# Tuning a nanobody against a Myxococcia nucleoid-associated protein

The target is the nucleoid-associated protein H7X95_02860 from Myxococcia, or possibly one domain of it: MEDPGDSRSLRDLVQTAQRIQSEVARIKDELSSKTAEGESGGGLVRCVVSGTGEVLEVCIDPTFPTFGPLENTANRKMLEDLIVGAVNVALARAQELAKQEISQVTGGLPMPPGMFGA

The starting binder is a nanobody: QVQLVESGGGLVQPGGSLRLSCAASGFGFRMLLAGWYRQAPGKQRELVARFNSDGNTGYADSVKGRFTISGDNAKNTVYLQMNSLKPEDTAVYYCNAFMRNLGIPGDYADYWGQGTQVTVSS

Predicted complex (target, then binder):
């Protein structure tokens, strides 16, 4: 902010940030129609999430009861752990998908926090 | 990082036995569930046996009474004892292990070995 050119440079920065924000919003909207999957226990549990991280489906393989009934606490805990694992794998993949899409628009730069706070 | 290494495959006559081993290398993880899967040419991969850290086991109907899965927690190793082998048991056998990262809550990973060939033929 040291010469008359600073107000023009600030306007250019704001306009660039607005264009990037618009492109990121568009990509975010497109990501909601994409999916990522995670699985655990060799496919005993599968999870599908959207590209924006919404959990869409959790599927439990019908062969899981081969370990015995869910009334057994150890069997129930195993299923709970498998669900957590599959969900977390799916969410990690959705985050990678989103990073790849946003990176293409930003030219490889990460999305800065508060990038429009000027 | 965890690596799974299978061993013990080979050629055996019908009625024979083999013992497969799956050793997990690495530290900072707890094995929660391990299993053996197999895939014959032209077929989908199928479950053979599963074993959890509480000692619960599960078997495909086609192998019940002939195959036994077991584990050695001290060696981070899972075994599949295969007795009374039949030509139908010919396949690539894969180890799978589901593990929890002990240092990061909620961090789980599912690992597969590269496979070991079992051929039952006269």
């Amino acid at each position: 902010m040291e010469d008359p050119g600073d107000s023009r440079s600030l306007r250019d920065l704001v306009q660039t940030a607005q264009r990037i924000q618009s492109e990121v919003a568009r990509i975010k909207d497109e990501l909601s129609s994409k999916t990522a999957e995670g699985e655990s226990g060799g496919g005993l549990v599968r999870c599908v999430v959207s590209g924006t991280g919404e959990v869409l489906e959790v599927c439990i393989d019908p062969t899981f009861p081969t370990f015995g009934p869910l009334e057994n606490t150890a069997n129930r805990k195993m299923l709970e752990d498998l669900i957590v694992g599959a969900v977390n794998v799916a969410l990690a993949r959705a985050q990678e998908l989103a990073k790849q899409e946003i990176s293409q628009v930003t030219g490889g730069l990460p999305m800065p926090p508060g990038m429009f706070g000027a | 990082q965890v690596q799974l290494v299978e061993s013990g495959g080979g050629l055996v006559q019908p009625g024979g036995s083999l013992r497969l081993s799956c050793a997990a290398s690495g530290f900072g993880f707890r094995m929660l569930l391990a299993g053996w899967y197999r895939q014959a040419p032209g077929k989908q991969r199928e479950l053979v046996a599963r074993f959890n850290s509480d000692g619960n086991t599960g078997y495909a109907d086609s192998v019940k009474g002939r195959f036994t899965i077991s584990g050695d927690n001290a060696k981070n190793t899972v075994y599949l004892q295969m007795n009374s082998l039949k030509p139908e048991d010919t396949a690539v056998y894969y180890c799978n292990a589901f593990m929890r990262n002990l240092g990061i809550p909620g961090d789980y990973a599912d690992y597969w070995g590269q496979g070991t060939q079992v051929t039952v033929s006269s």

The site combines a helical surface, including target F67, M78, D81, L82, V84 and G85, with a strand and glycine-rich loop running from E39 to L44. The nanobody covers it with all three CDR loops and a little framework. Numbering is sequential along each chain rather than by an antibody scheme, and mutations are always in the binder.

All structures here are computer models, and every binding outcome is a prediction drawn from them.

## Round 1: Y108L and D110E

Y108L with D110E versus the starting design: a large predicted advantage to the start, which remains the current lead.

In CDR3, Y108 lies against target D81, V84 and G85 and hydrogen-bonds to D81, while D110 bonds to the backbone of target G41 and G42. The variant has no reliable pose. Losing the ring or lengthening the acid could each be responsible.

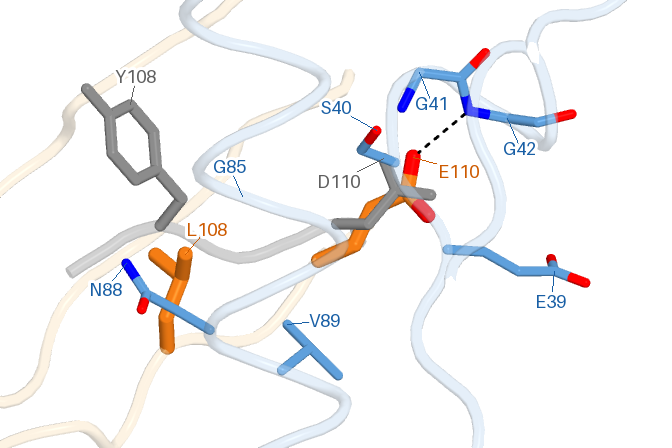
Y108L and D110E near target S40, G41, G42 and G85, with old side chains gray, new ones orange and target residues blue. Only one of the repeated predictions is pictured each time, with dashes for its possible hydrogen bonds; the text goes by what most predictions agree on, which may be fewer bonds.

## Round 2: D54Y and G106E

The D54Y/G106E variant probably binds about as well as the current lead, and is not kept.

In CDR2, Y54 keeps the contact with target A74 and adds M78. In CDR3, E106 trades a backbone hydrogen bond to target N88 for a salt bridge with K77, but sits near the like-charged D81. Binder L33 and D110 also lose some contact, so gains and losses may cancel.

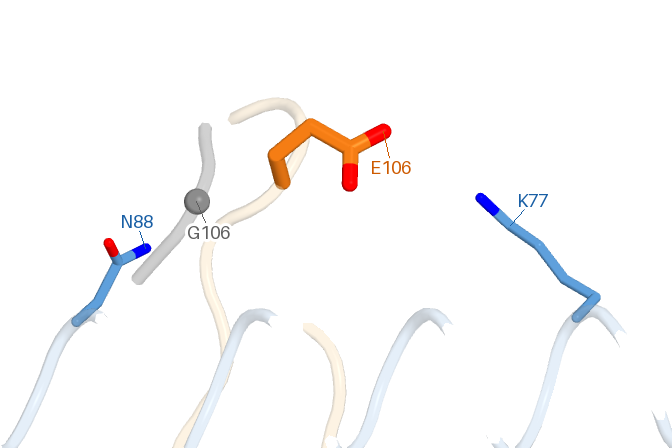
G106E with target K77 and N88.

## Round 3: R50Y and F51W

If the binder takes on R50Y and F51W, its engagement will likely be impaired. The lead stands.

R50, in CDR2, rests against target L44 and F67 and hydrogen-bonds to T63. Tyrosine gives these up for M78, and the binder shifts. F51 only grazes target F67, and W51 finds no lasting partner.

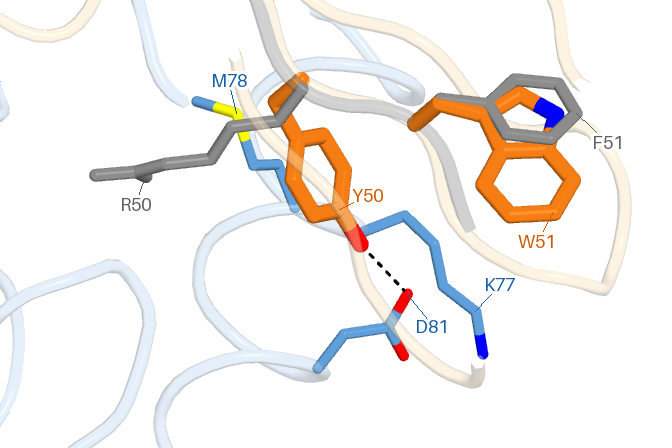
R50Y and F51W near target K77, M78 and D81, with the old binder overlaid on the new pose.

## Round 4: N52S

The N52S variant's predicted affinity is higher, and it becomes the current lead.

N52, in CDR2, presses against target M78, which serine merely brushes. Binder F98 also loses touch with target G85. The contacts don't explain the gain, though a smaller polar group may be easier to accommodate beside methionine.

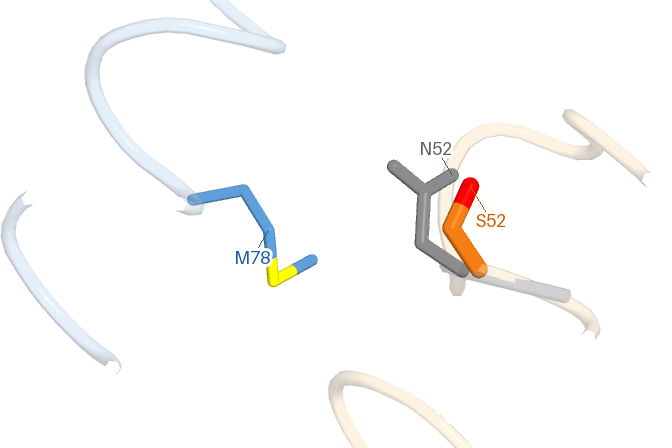
N52S beside target M78.

## Round 5: N56F

So, N56F versus the current lead: they are predicted to bind about the same, and N56 stays.

This CDR2 position swaps a hydrogen bond with target N75 for packing against F67, and binder F98 regains target G85. It looks like an even exchange of polar for hydrophobic contact.

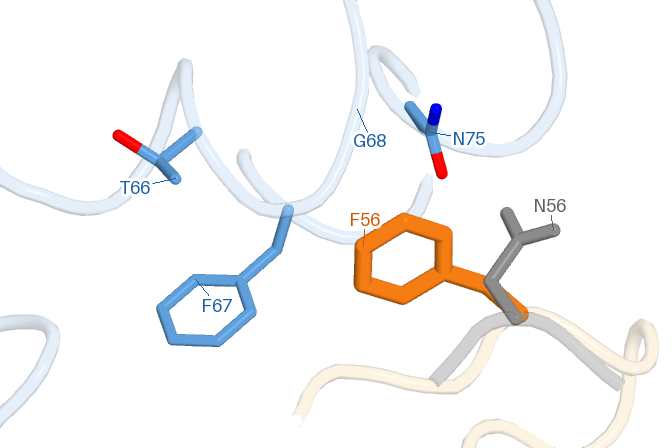
N56F with target F67 and N75.

## Round 6: R100L and Y108E

R100L with Y108E versus the current lead: the prediction heavily favors the lead.

R100, in CDR3, forms a salt bridge with target D81. This pair removes that positive charge and replaces the ring at 108 with an acid, plausibly repelled by D81. The model finds no dependable placement for the variant.

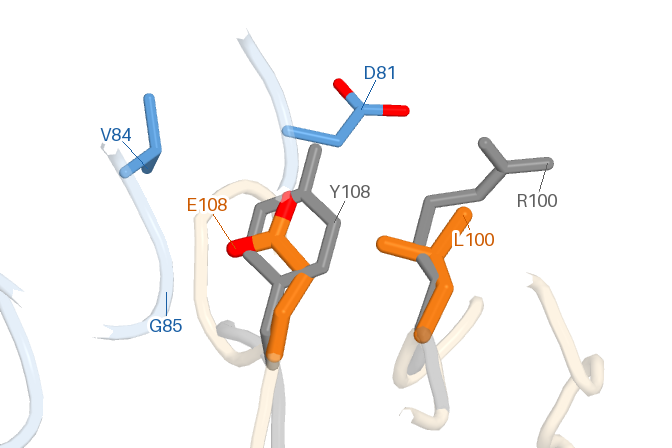
Y108E and R100L overlaid on the lead's pose, near target D81, V84 and G85.

## Round 7: R50I and T57R

The R50I/T57R variant probably binds worse, so the lead is unchanged.

Isoleucine keeps contact with target L44 and F67 but cannot hydrogen-bond to T63. CDR2 position 57 stays peripheral, skimming target F67 instead of T66. The pose moves and binder L33 leaves F67, hinting that R50 helps position the nanobody.

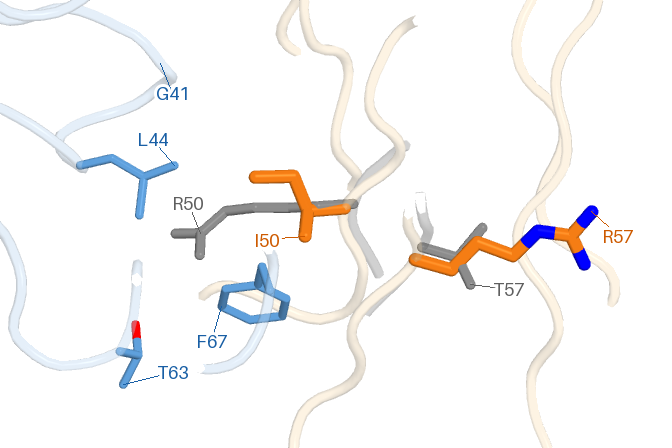
R50I and T57R near target L44, T63 and F67.

## Round 8: F98Y

With F98Y, engagement will likely be severely impaired, and the mutation is dropped.

F98, in CDR3, fits between target S40 on the strand and D81 and L82 on the helix. Adding just a hydroxyl leaves no credible pose. The space may be too tight for it, or offer no hydrogen-bond partner.

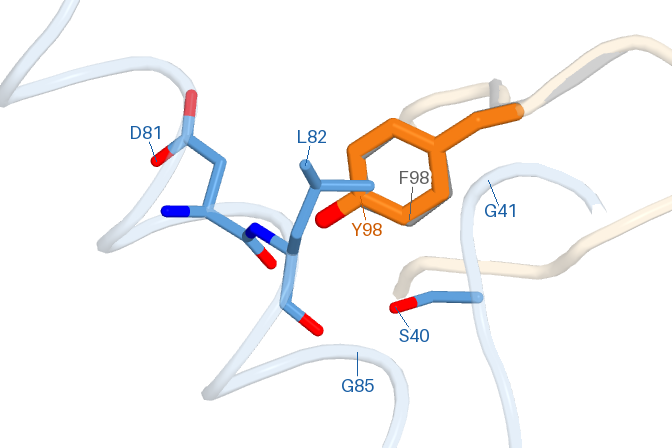
F98Y overlaid on the lead's pose, among target S40, G41, D81, L82 and G85.

## Round 9: R50Y and T57M

The R50Y/T57M variant's affinity is predicted to be much lower than that of the lead, which stays.

Y50 reaches target F67 and M78 but loses L44 and the bond to T63, while M57 only brushes A74. As in round 3, a tyrosine at 50 comes with a displaced binder.

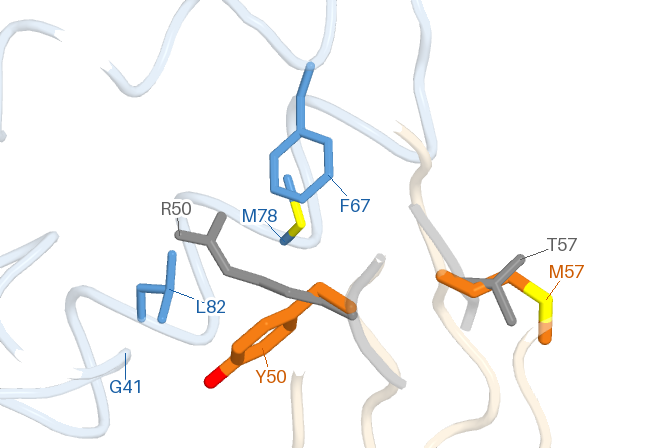
R50Y and T57M near target F67, M78 and L82, with the old binder overlaid on the new pose.

## Round 10: R100K and Y108F

So, R100K with Y108F versus the current lead: the variant is predicted to bind tighter, and takes over.

F108 still covers target D81, V84 and G85, without tyrosine's hydrogen bond. K100 does not hold arginine's salt bridge, and binder L32 also lets go of D81. Those polar bonds appear dispensable, but the contacts don't reveal why the pair helps or which mutation matters.

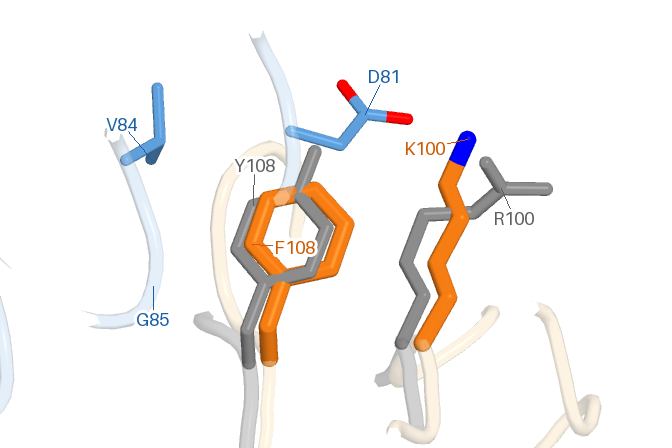
Y108F and R100K near target D81, V84 and G85.

## Round 11: F98K and F108S

F98K with F108S versus the current lead: the lead keeps its place by a wide predicted margin.

Both CDR3 rings leave the target helix, and no trustworthy pose remains. Lysine would bring a charge next to target L82, and serine is probably too small to cover V84 and G85.

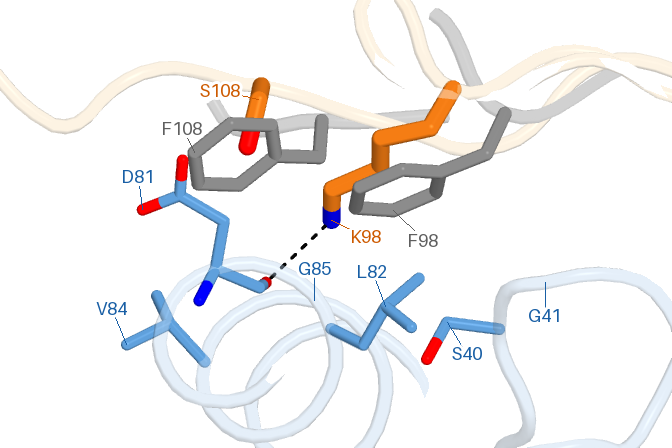
F98K and F108S near target S40, D81, L82, V84 and G85.

## Round 12: D54S and F98L

The D54S/F98L variant probably binds far worse, and is set aside.

D54 only skims target A74, whereas F98 is central, making F98L the likelier reason the model cannot settle on a pose. Leucine is hydrophobic, but may not fill the gap between target S40 and L82 as a flat ring does.

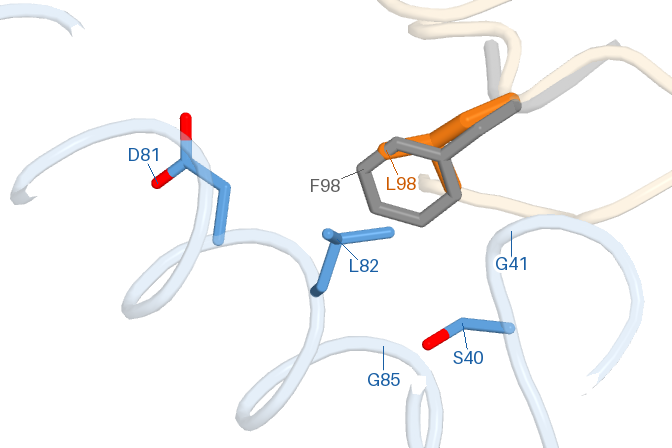
F98L overlaid on the lead's pose, among target S40, D81 and L82.

## Round 13: R50L

If the binder takes on R50L, its engagement is expected to weaken. R50 stays.

Leucine holds on to target F67 but loses L44 and T63, and a new contact between framework Y37 and target G42 does not compensate. This single mutation suggests that arginine's reach and polar tip matter in their own right.

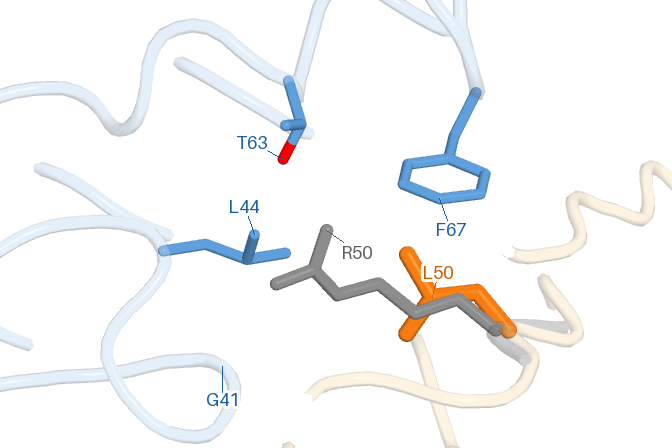
R50L with target L44, T63 and F67.

## Round 14: L33F

The L33F variant's computed affinity is lower, and the lead holds.

L33, in CDR1, nestles among target F67, M78 and L82. Phenylalanine gains G41 and L44 but loses F67, and the pose shifts. Some contacts form elsewhere, yet binder L32, R50 and F108 each lose a partner. The ring seems too bulky for the existing fit.

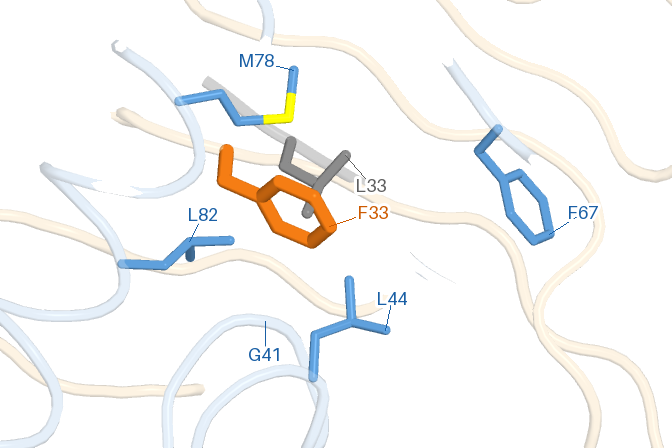
L33F among target G41, L44, F67, M78 and L82.

## Round 15: D110F

So, D110F versus the current lead: the variant is predicted to bind far more weakly, and is discarded.

D110 sits against target S40 and hydrogen-bonds to the backbone of G41 and G42. Glycines leave their backbone accessible to a short polar side chain. Phenylalanine cannot make those bonds, which may be why no convincing pose emerges.

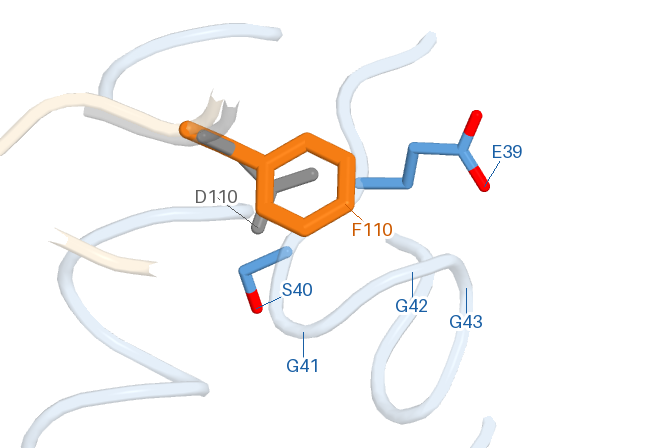
D110F overlaid on the lead's pose, beside target S40, G41 and G42.

## Round 16: D54A and T57Y

D54A with T57Y versus the current lead: the predicted advantage goes to the variant, which becomes the lead.

D54 grazes target A74, and alanine lightly touches A74, N75 and M78. T57 skims target T66 and F67, and tyrosine only F67. Shedding a charge near this acidic target might help, but such faint contacts neither explain the gain nor single out a mutation.

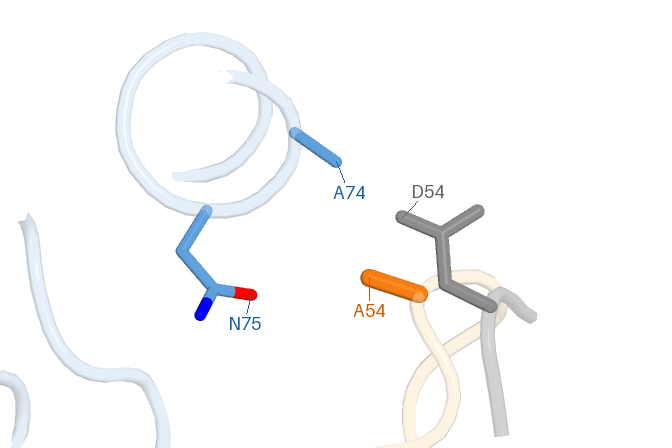
D54A with target A74 and N75.

## Round 17: A54V and D110Y

The A54V/D110Y variant probably binds much worse, and is not adopted.

V54 sits more firmly on target A74. Y110 spreads across target E39 to G42, hydrogen-bonding to E39 and the G42 backbone, but loses aspartate's bond to G41. The richer contacts don't account for the result, although round 15 makes a ring at 110 the stronger suspect.

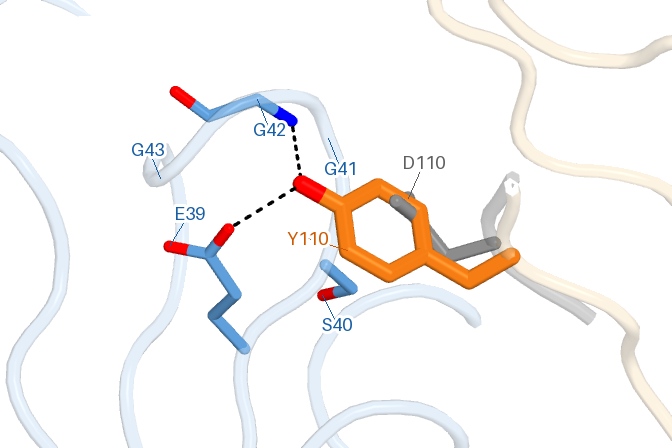
D110Y along target E39, S40, G41 and G42.

## The final design

The best design comes from round 16. It carries N52S, D54A, T57Y, R100K and Y108F, has a confidently modeled interface, and is predicted to bind far better than the start.

Its sequence is: QVQLVESGGGLVQPGGSLRLSCAASGFGFRMLLAGWYRQAPGKQRELVARFSSAGNYGYADSVKGRFTISGDNAKNTVYLQMNSLKPEDTAVYYCNAFMKNLGIPGDFADYWGQGTQVTVSS

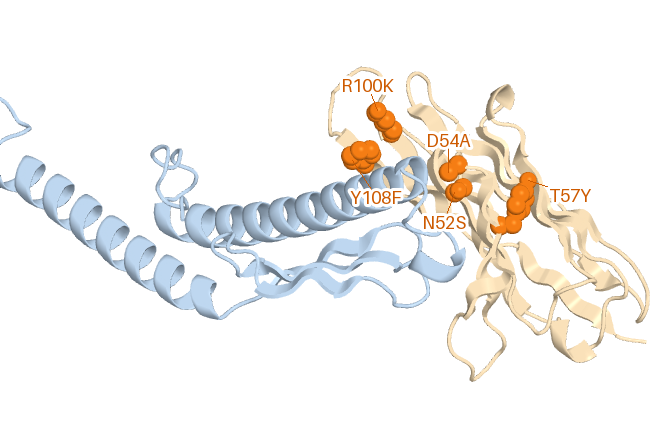
The final complex, with the target pale blue, the binder pale orange and side chains that differ from the start as orange spheres.

## What this target wants

The predictions favor two aromatic rings from CDR3: phenylalanine at 98, against target S40, D81 and L82, and a ring at 108, over D81, V84 and G85. Even tyrosine fares badly at 98. Both tyrosine and phenylalanine work at 108, while leucine, glutamate and serine, each tried alongside another mutation, do poorly.

At the target's glycine loop, they favor the short aspartate at 110, with binder N96 and W112 also engaging G42. Around target F67, they favor leucine at 33 and arginine at 50, although the final model no longer shows the arginine's bond to T63.

The rest of CDR2 is more forgiving. Serine is preferred to asparagine at 52, position 56 accepts asparagine or phenylalanine, and A54 with Y57 is favored as a pair, as is K100 with F108 in CDR3. The models argue against rings at 33 and 110, hydrophobic replacements at 50, and judging a mutation by added contacts alone.